# Shaping a nanobody against a tsetse fly chromo domain protein

A lone phenylalanine, the site's only aromatic residue, sits on a strand among small, greasy and charged neighbours. It belongs to our target, a chromo domain-containing protein from the tsetse fly Glossina morsitans morsitans.

Target sequence: MDNKGGDEKDNKKSMGFDRGLEPSKILGAADFSGELMFIIKWKGCDEVDLVPAKEANIKCPQLVIQFYEKRLICHAPDDDKNTDGNENSAN

Starting nanobody (VHH, 122 residues): QVQLQESGGGLVQAGGSLRLSCAASGTLDFIITMGWYRQAPGKERELVASIISFGNTEYADSVKGRFTISRDNAKNTVYLQMNSLKPEDTAVYYCAVLVVNKSNPYRRNKYWGQGTQVTVSS

All structures and binding effects described here were computed, and none were measured. Each variant was compared with the parent sequence, meaning the best design up to that point. Substitutions are always in the nanobody, and numbering runs sequentially along each chain, without an antibody numbering scheme.

## 1. Position 109

With p.Asn109Leu, computed binding stayed about level, and the parent was retained. This swapped a polar CDR3 side chain for a hydrophobic one. Neither the starting design nor the variant docked convincingly, so there were no reliable contacts to compare.

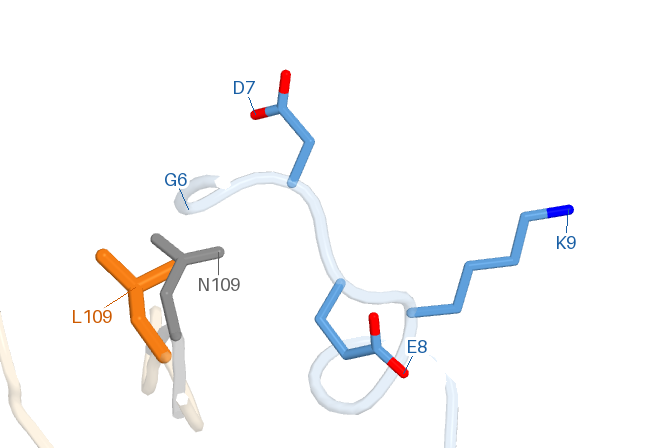
Close-up of p.Asn109Leu by target Gly6, Asp7, Glu8 and Lys9, with the old side chain gray, the new one orange and target residues blue. In every panel, a dashed line is a polar contact in that particular model; the text counts only contacts that most of the models share.

## 2. Position 108

The charge reversal p.Arg108Glu came out behind in the prediction and was dropped. It put an acid into CDR3, but with the binding mode still uncertain, the loss could not be traced to a particular target residue.

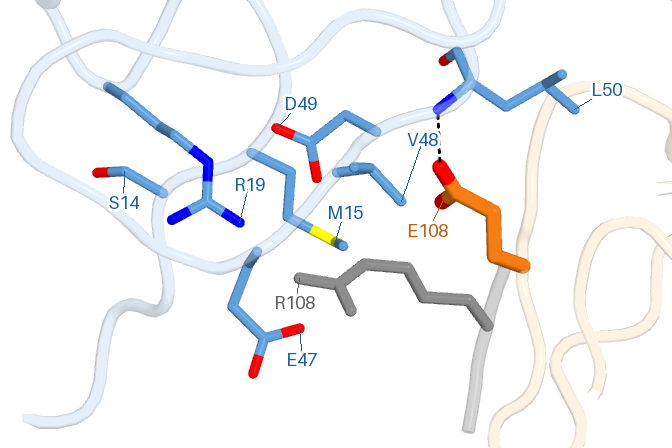
p.Arg108Glu with target Met15, Arg19, Glu47 and Asp49.

## 3. Position 98

Introducing p.Leu98Tyr made little predicted difference, so the parent stood. A larger, aromatic side chain near the beginning of CDR3 left the nanobody's placement as doubtful as before.

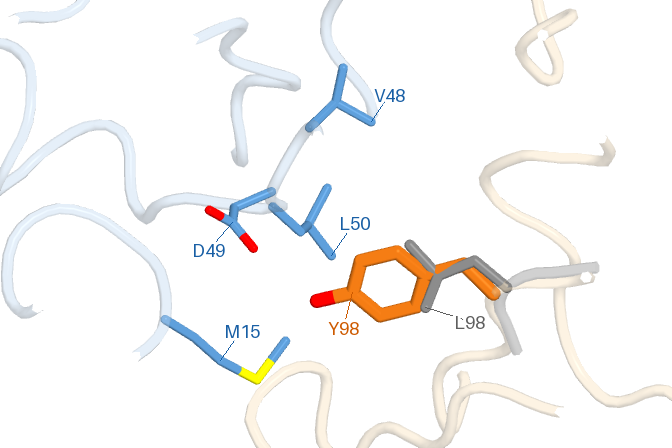
p.Leu98Tyr with target Met15, Val48, Asp49 and Leu50.

## 4. Positions 106 and 108

The pair p.Tyr106Thr/p.Arg108Ala gave a predicted loss and was discarded. CDR3 gave up an aromatic ring and a positive charge at once. Without a dependable model of the complex, neither could be singled out.

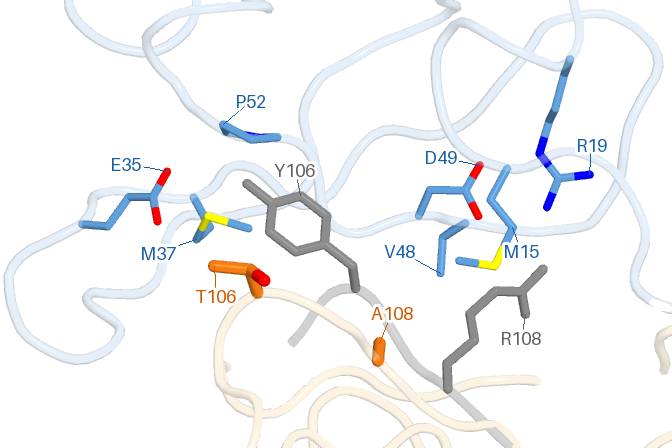
p.Tyr106Thr/p.Arg108Ala with target Met15, Glu35, Met37, Asp49 and Pro52.

## 5. Positions 106 and 111

Computed binding went down with p.Tyr106Phe/p.Tyr111Met, and the starting sequence remained the parent. Both CDR3 positions lost a hydroxyl, and 111 also lost its ring. Docking was again too uncertain to explain the result.

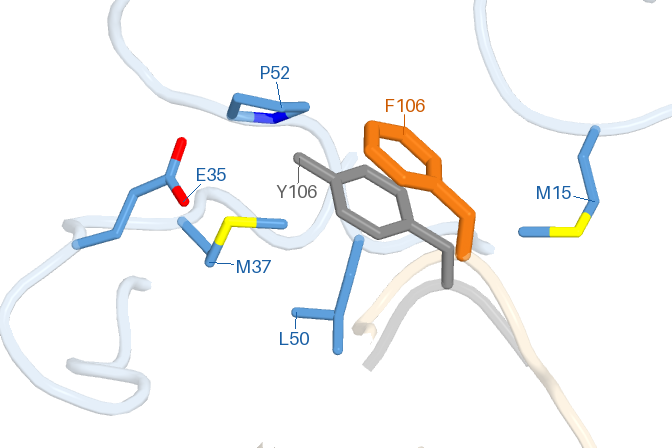
p.Tyr106Phe with target Glu35, Met37, Leu50 and Pro52.

## 6. Position 32

In CDR1, p.Ile32Tyr came out behind in the prediction and was set aside. Tyrosine is bulkier and more polar than isoleucine, though no trustworthy pose showed whether either property mattered.

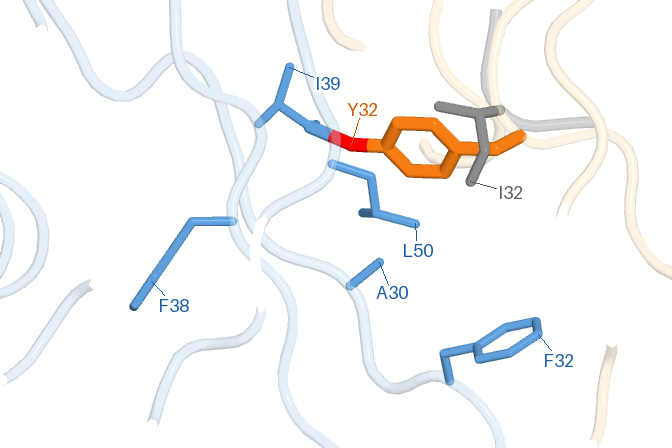
p.Ile32Tyr with target Ala30, Phe32, Ile39 and Leu50.

## 7. Positions 58 and 98

With p.Glu58Leu/p.Leu98Val, the modelled interface improved, and this variant became the parent. A credible pose emerged, in which CDR2's Leu58 rested against target Lys41, whose long hydrocarbon stem can accommodate a greasy partner. Val98 made no consistent contact. Removing an acid near the target's acidic loop may have helped, but the two substitutions were not tested separately.

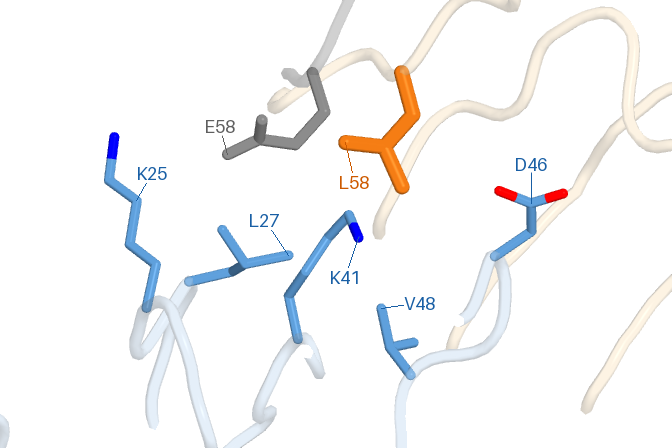
p.Glu58Leu with target Lys41, Asp46 and Val48.

## 8. Positions 30, 58 and 102

The combination p.Phe30Pro/p.Leu58Ile/p.Lys102Thr brought a large predicted loss and was rejected. In the parent, CDR1's Phe30 lay against target Phe32, Leu58 met target Lys41, and CDR3's Lys102 grazed target Phe32. The variant no longer docked reliably. Trading an aromatic contact for a backbone-constraining proline is a plausible cause, although any of the three could have contributed.

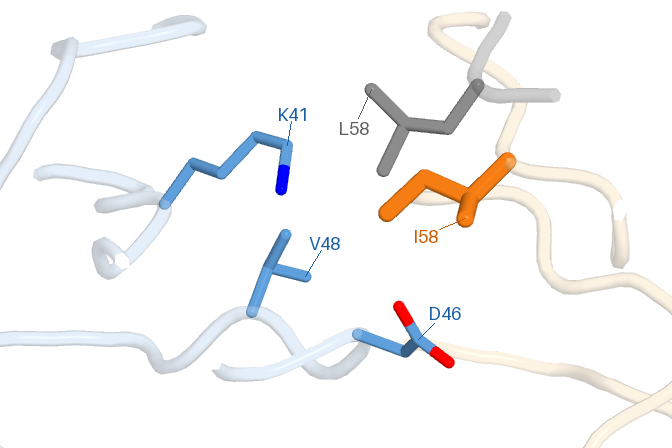
p.Leu58Ile with target Lys41, Asp46 and Val48.

## 9. Positions 53, 56 and 108

The variant p.Ser53Ala/p.Asn56Tyr/p.Arg108Glu came out ahead in the prediction and was carried forward. In CDR2, Ala53 brushed target Ile39 just as serine had. Tyr56 kept asparagine's contact with target Leu27, offering that hydrophobic residue a broader surface.

Arg108 had leaned on target Met15, formed salt bridges with Glu47 and Asp49, and hydrogen bonded to the Val48 backbone, while sitting near the similarly charged Arg19. Glu108 gave all this up and lay close to another acid, target Asp49. Better packing by Tyr56 might have compensated, particularly as p.Arg108Glu alone had been a predicted loss in the starting sequence, but no substitution could be credited individually.

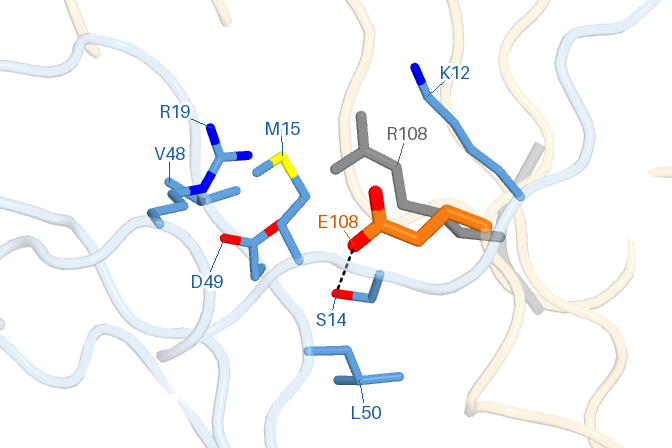
p.Arg108Glu with target Met15, Arg19, Val48 and Asp49.

## 10. Position 109

The modelled interface deteriorated with p.Asn109Pro, which was not kept. Neither residue held a lasting contact with the target, so the explanation may lie in proline restricting the shape of CDR3.

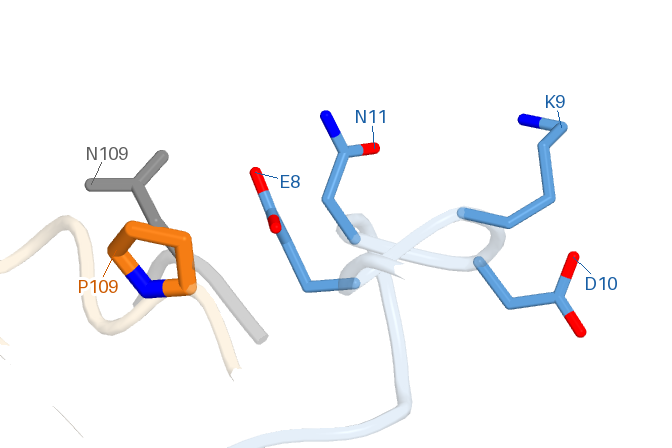
p.Asn109Pro with target Glu8, Lys9, Asp10 and Asn11.

## 11. Position 105

For p.Pro105Tyr, the prediction was essentially a tie, and proline stayed. Pro105 in CDR3 nestled against target Phe32 and Met37. Tyrosine preserved that packing and also reached target Glu35, hydrogen bonding to it, while the nanobody's Lys102 lost touch with target Phe32. The gains and losses may have cancelled.

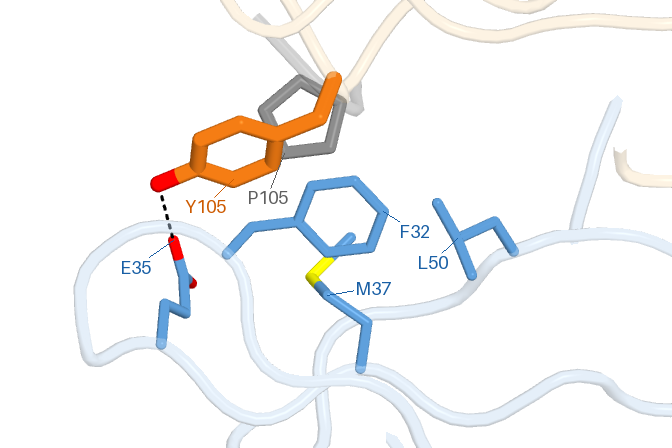
p.Pro105Tyr with target Phe32, Glu35, Met37 and Leu50.

## 12. Positions 54 and 109

Computed binding fell sharply with p.Phe54Leu/p.Asn109Ser, and the parent was unchanged. CDR2's Phe54 had covered target Gly28, Ala29, Ala30 and Ile39, whereas leucine reached only Gly28, and the pose moved. Ser109 merely skimmed target Asn11. Glycine and alanine leave a shallow surface that suits a flat ring, making the missing phenylalanine the likelier, though unproven, cause.

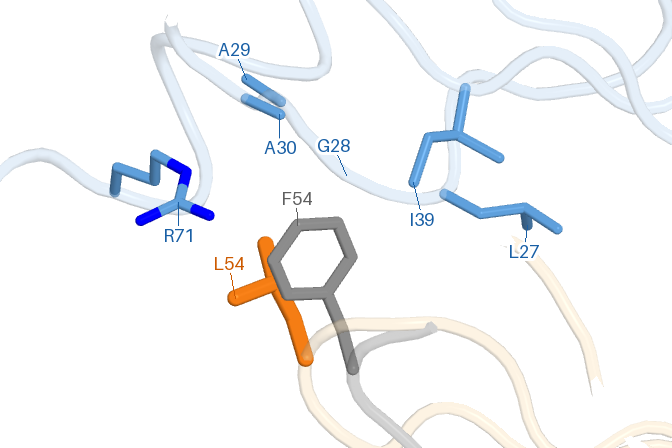
p.Phe54Leu with target Gly28, Ala29, Ala30 and Ile39.

## 13. Position 98

A predicted gain followed p.Val98Arg, which joined the parent sequence. Where valine had made no sustained contact, arginine formed salt bridges with target Glu47 and Asp49 and a hydrogen bond to the Val48 backbone. These were the polar partners Arg108 once held, and reaching them evidently outweighed the nearby positive charge of target Arg19.

The nanobody also repositioned. Its framework Tyr37 came against target Glu47, its Lys110 lost a salt bridge to that residue, and its Glu108 eased away from target Asp49.

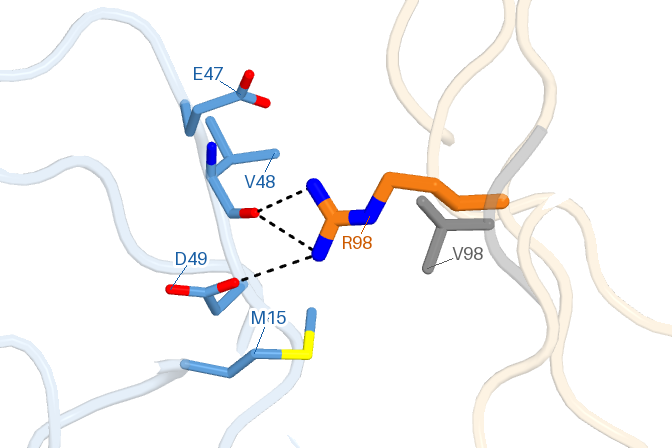
p.Val98Arg with target Met15, Glu47, Val48 and Asp49.

## 14. Position 58

Computed binding went up with p.Leu58Tyr, giving a new parent. Leucine had rested on target Lys41; tyrosine instead packed against Asp46 and hydrogen bonded to it. A ring tipped with a hydroxyl probably suits this acidic loop because it offers both surface and a hydrogen bond donor. The nanobody's Ile32 also gained contact with target Ile39.

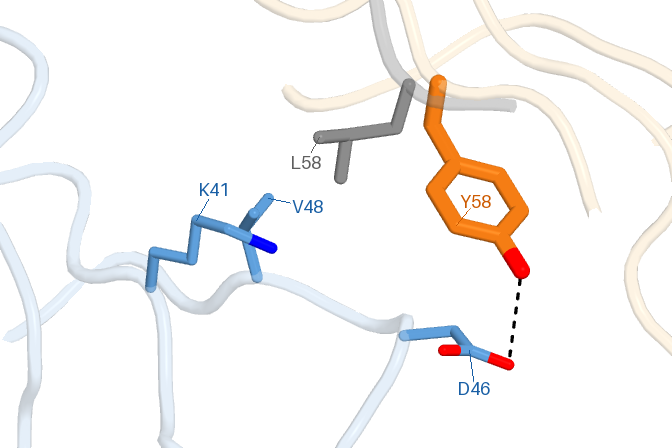
p.Leu58Tyr with target Lys41, Asp46 and Val48.

## 15. Positions 58 and 98

The double substitution p.Tyr58Leu/p.Arg98Lys came out behind in the prediction and was not adopted. Lys98 reproduced arginine's salt bridges and backbone hydrogen bond, but Leu58 abandoned target Asp46 for Lys41. As the pose shifted, nanobody Ile32 left target Ile39, while nanobody Ile52, Phe54 and Glu108 picked up packing on target Leu27, Ala30 and Asp49, respectively. Given variant 14, losing Tyr58 probably accounted for some of the decline; lysine's own effect remained unresolved.

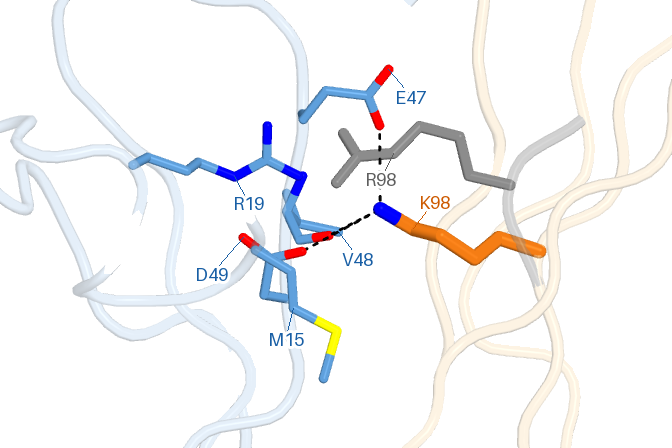
p.Arg98Lys with target Arg19, Glu47, Val48 and Asp49.

## 16. Position 108

With p.Glu108Gln, the modelled interface deteriorated greatly, and glutamate was kept. In the parent's model, Glu108 packed against target Met15 and again sat near Asp49. Glutamine removed that charge conflict and hydrogen bonded to the target's Leu50 backbone, but lost Met15. Nanobody Ile32 also lost target Ile39, while Phe54 gained target Ala30. The lost packing may have mattered, yet these contacts did not readily explain so large a drop.

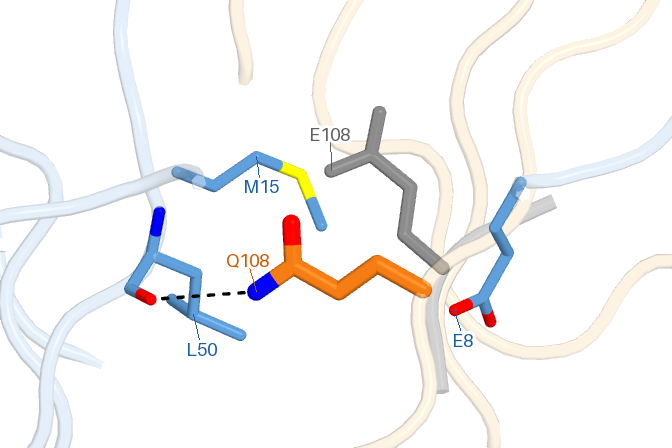
p.Glu108Gln with target Glu8, Met15 and Leu50.

## The best design

Variant 14 was the overall best, with a confidently modelled interface and computed binding far above the start. Its net changes were p.Ser53Ala/p.Asn56Tyr/p.Glu58Tyr/p.Leu98Arg/p.Arg108Glu.

Final sequence: QVQLQESGGGLVQAGGSLRLSCAASGTLDFIITMGWYRQAPGKERELVASIIAFGYTYYADSVKGRFTISRDNAKNTVYLQMNSLKPEDTAVYYCAVRVVNKSNPYRENKYWGQGTQVTVSS

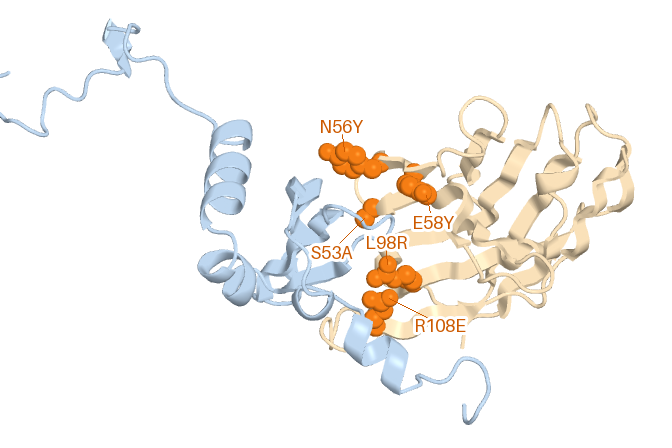
The whole final complex, with the target pale blue, the nanobody pale orange and side chains that differ from the start as orange spheres.

## What this target wants

At the target's acidic stretch, the predictions favored a long, positively charged side chain at nanobody position 98, with arginine reaching Glu47, Asp49 and the Val48 backbone. They also favored tyrosine at 58 for Asp46. Framework Tyr37 and Leu47 supported this patch, meeting target Glu47 and Asp46, respectively.

Along the target's strands, the favored design used aromatic and hydrophobic side chains, though most were not tested alone. Phe54 covered target Gly28, Ala29 and Ile39, Tyr56 met target Leu27, and Ile32 touched target Ile39 and Leu50. Phe30, Val100 and Pro105 gathered around target Phe32, while Tyr106 hydrogen bonded to target Glu35 and packed on Pro52.

The predictions argued against proline at 109, tyrosine at 32 in the starting sequence, and combinations that removed the rings at 30, 54 or 106. Once Arg98 and Tyr58 were present, they strongly preferred glutamate to glutamine at 108, so an apparent charge conflict was not reason enough to replace a residue.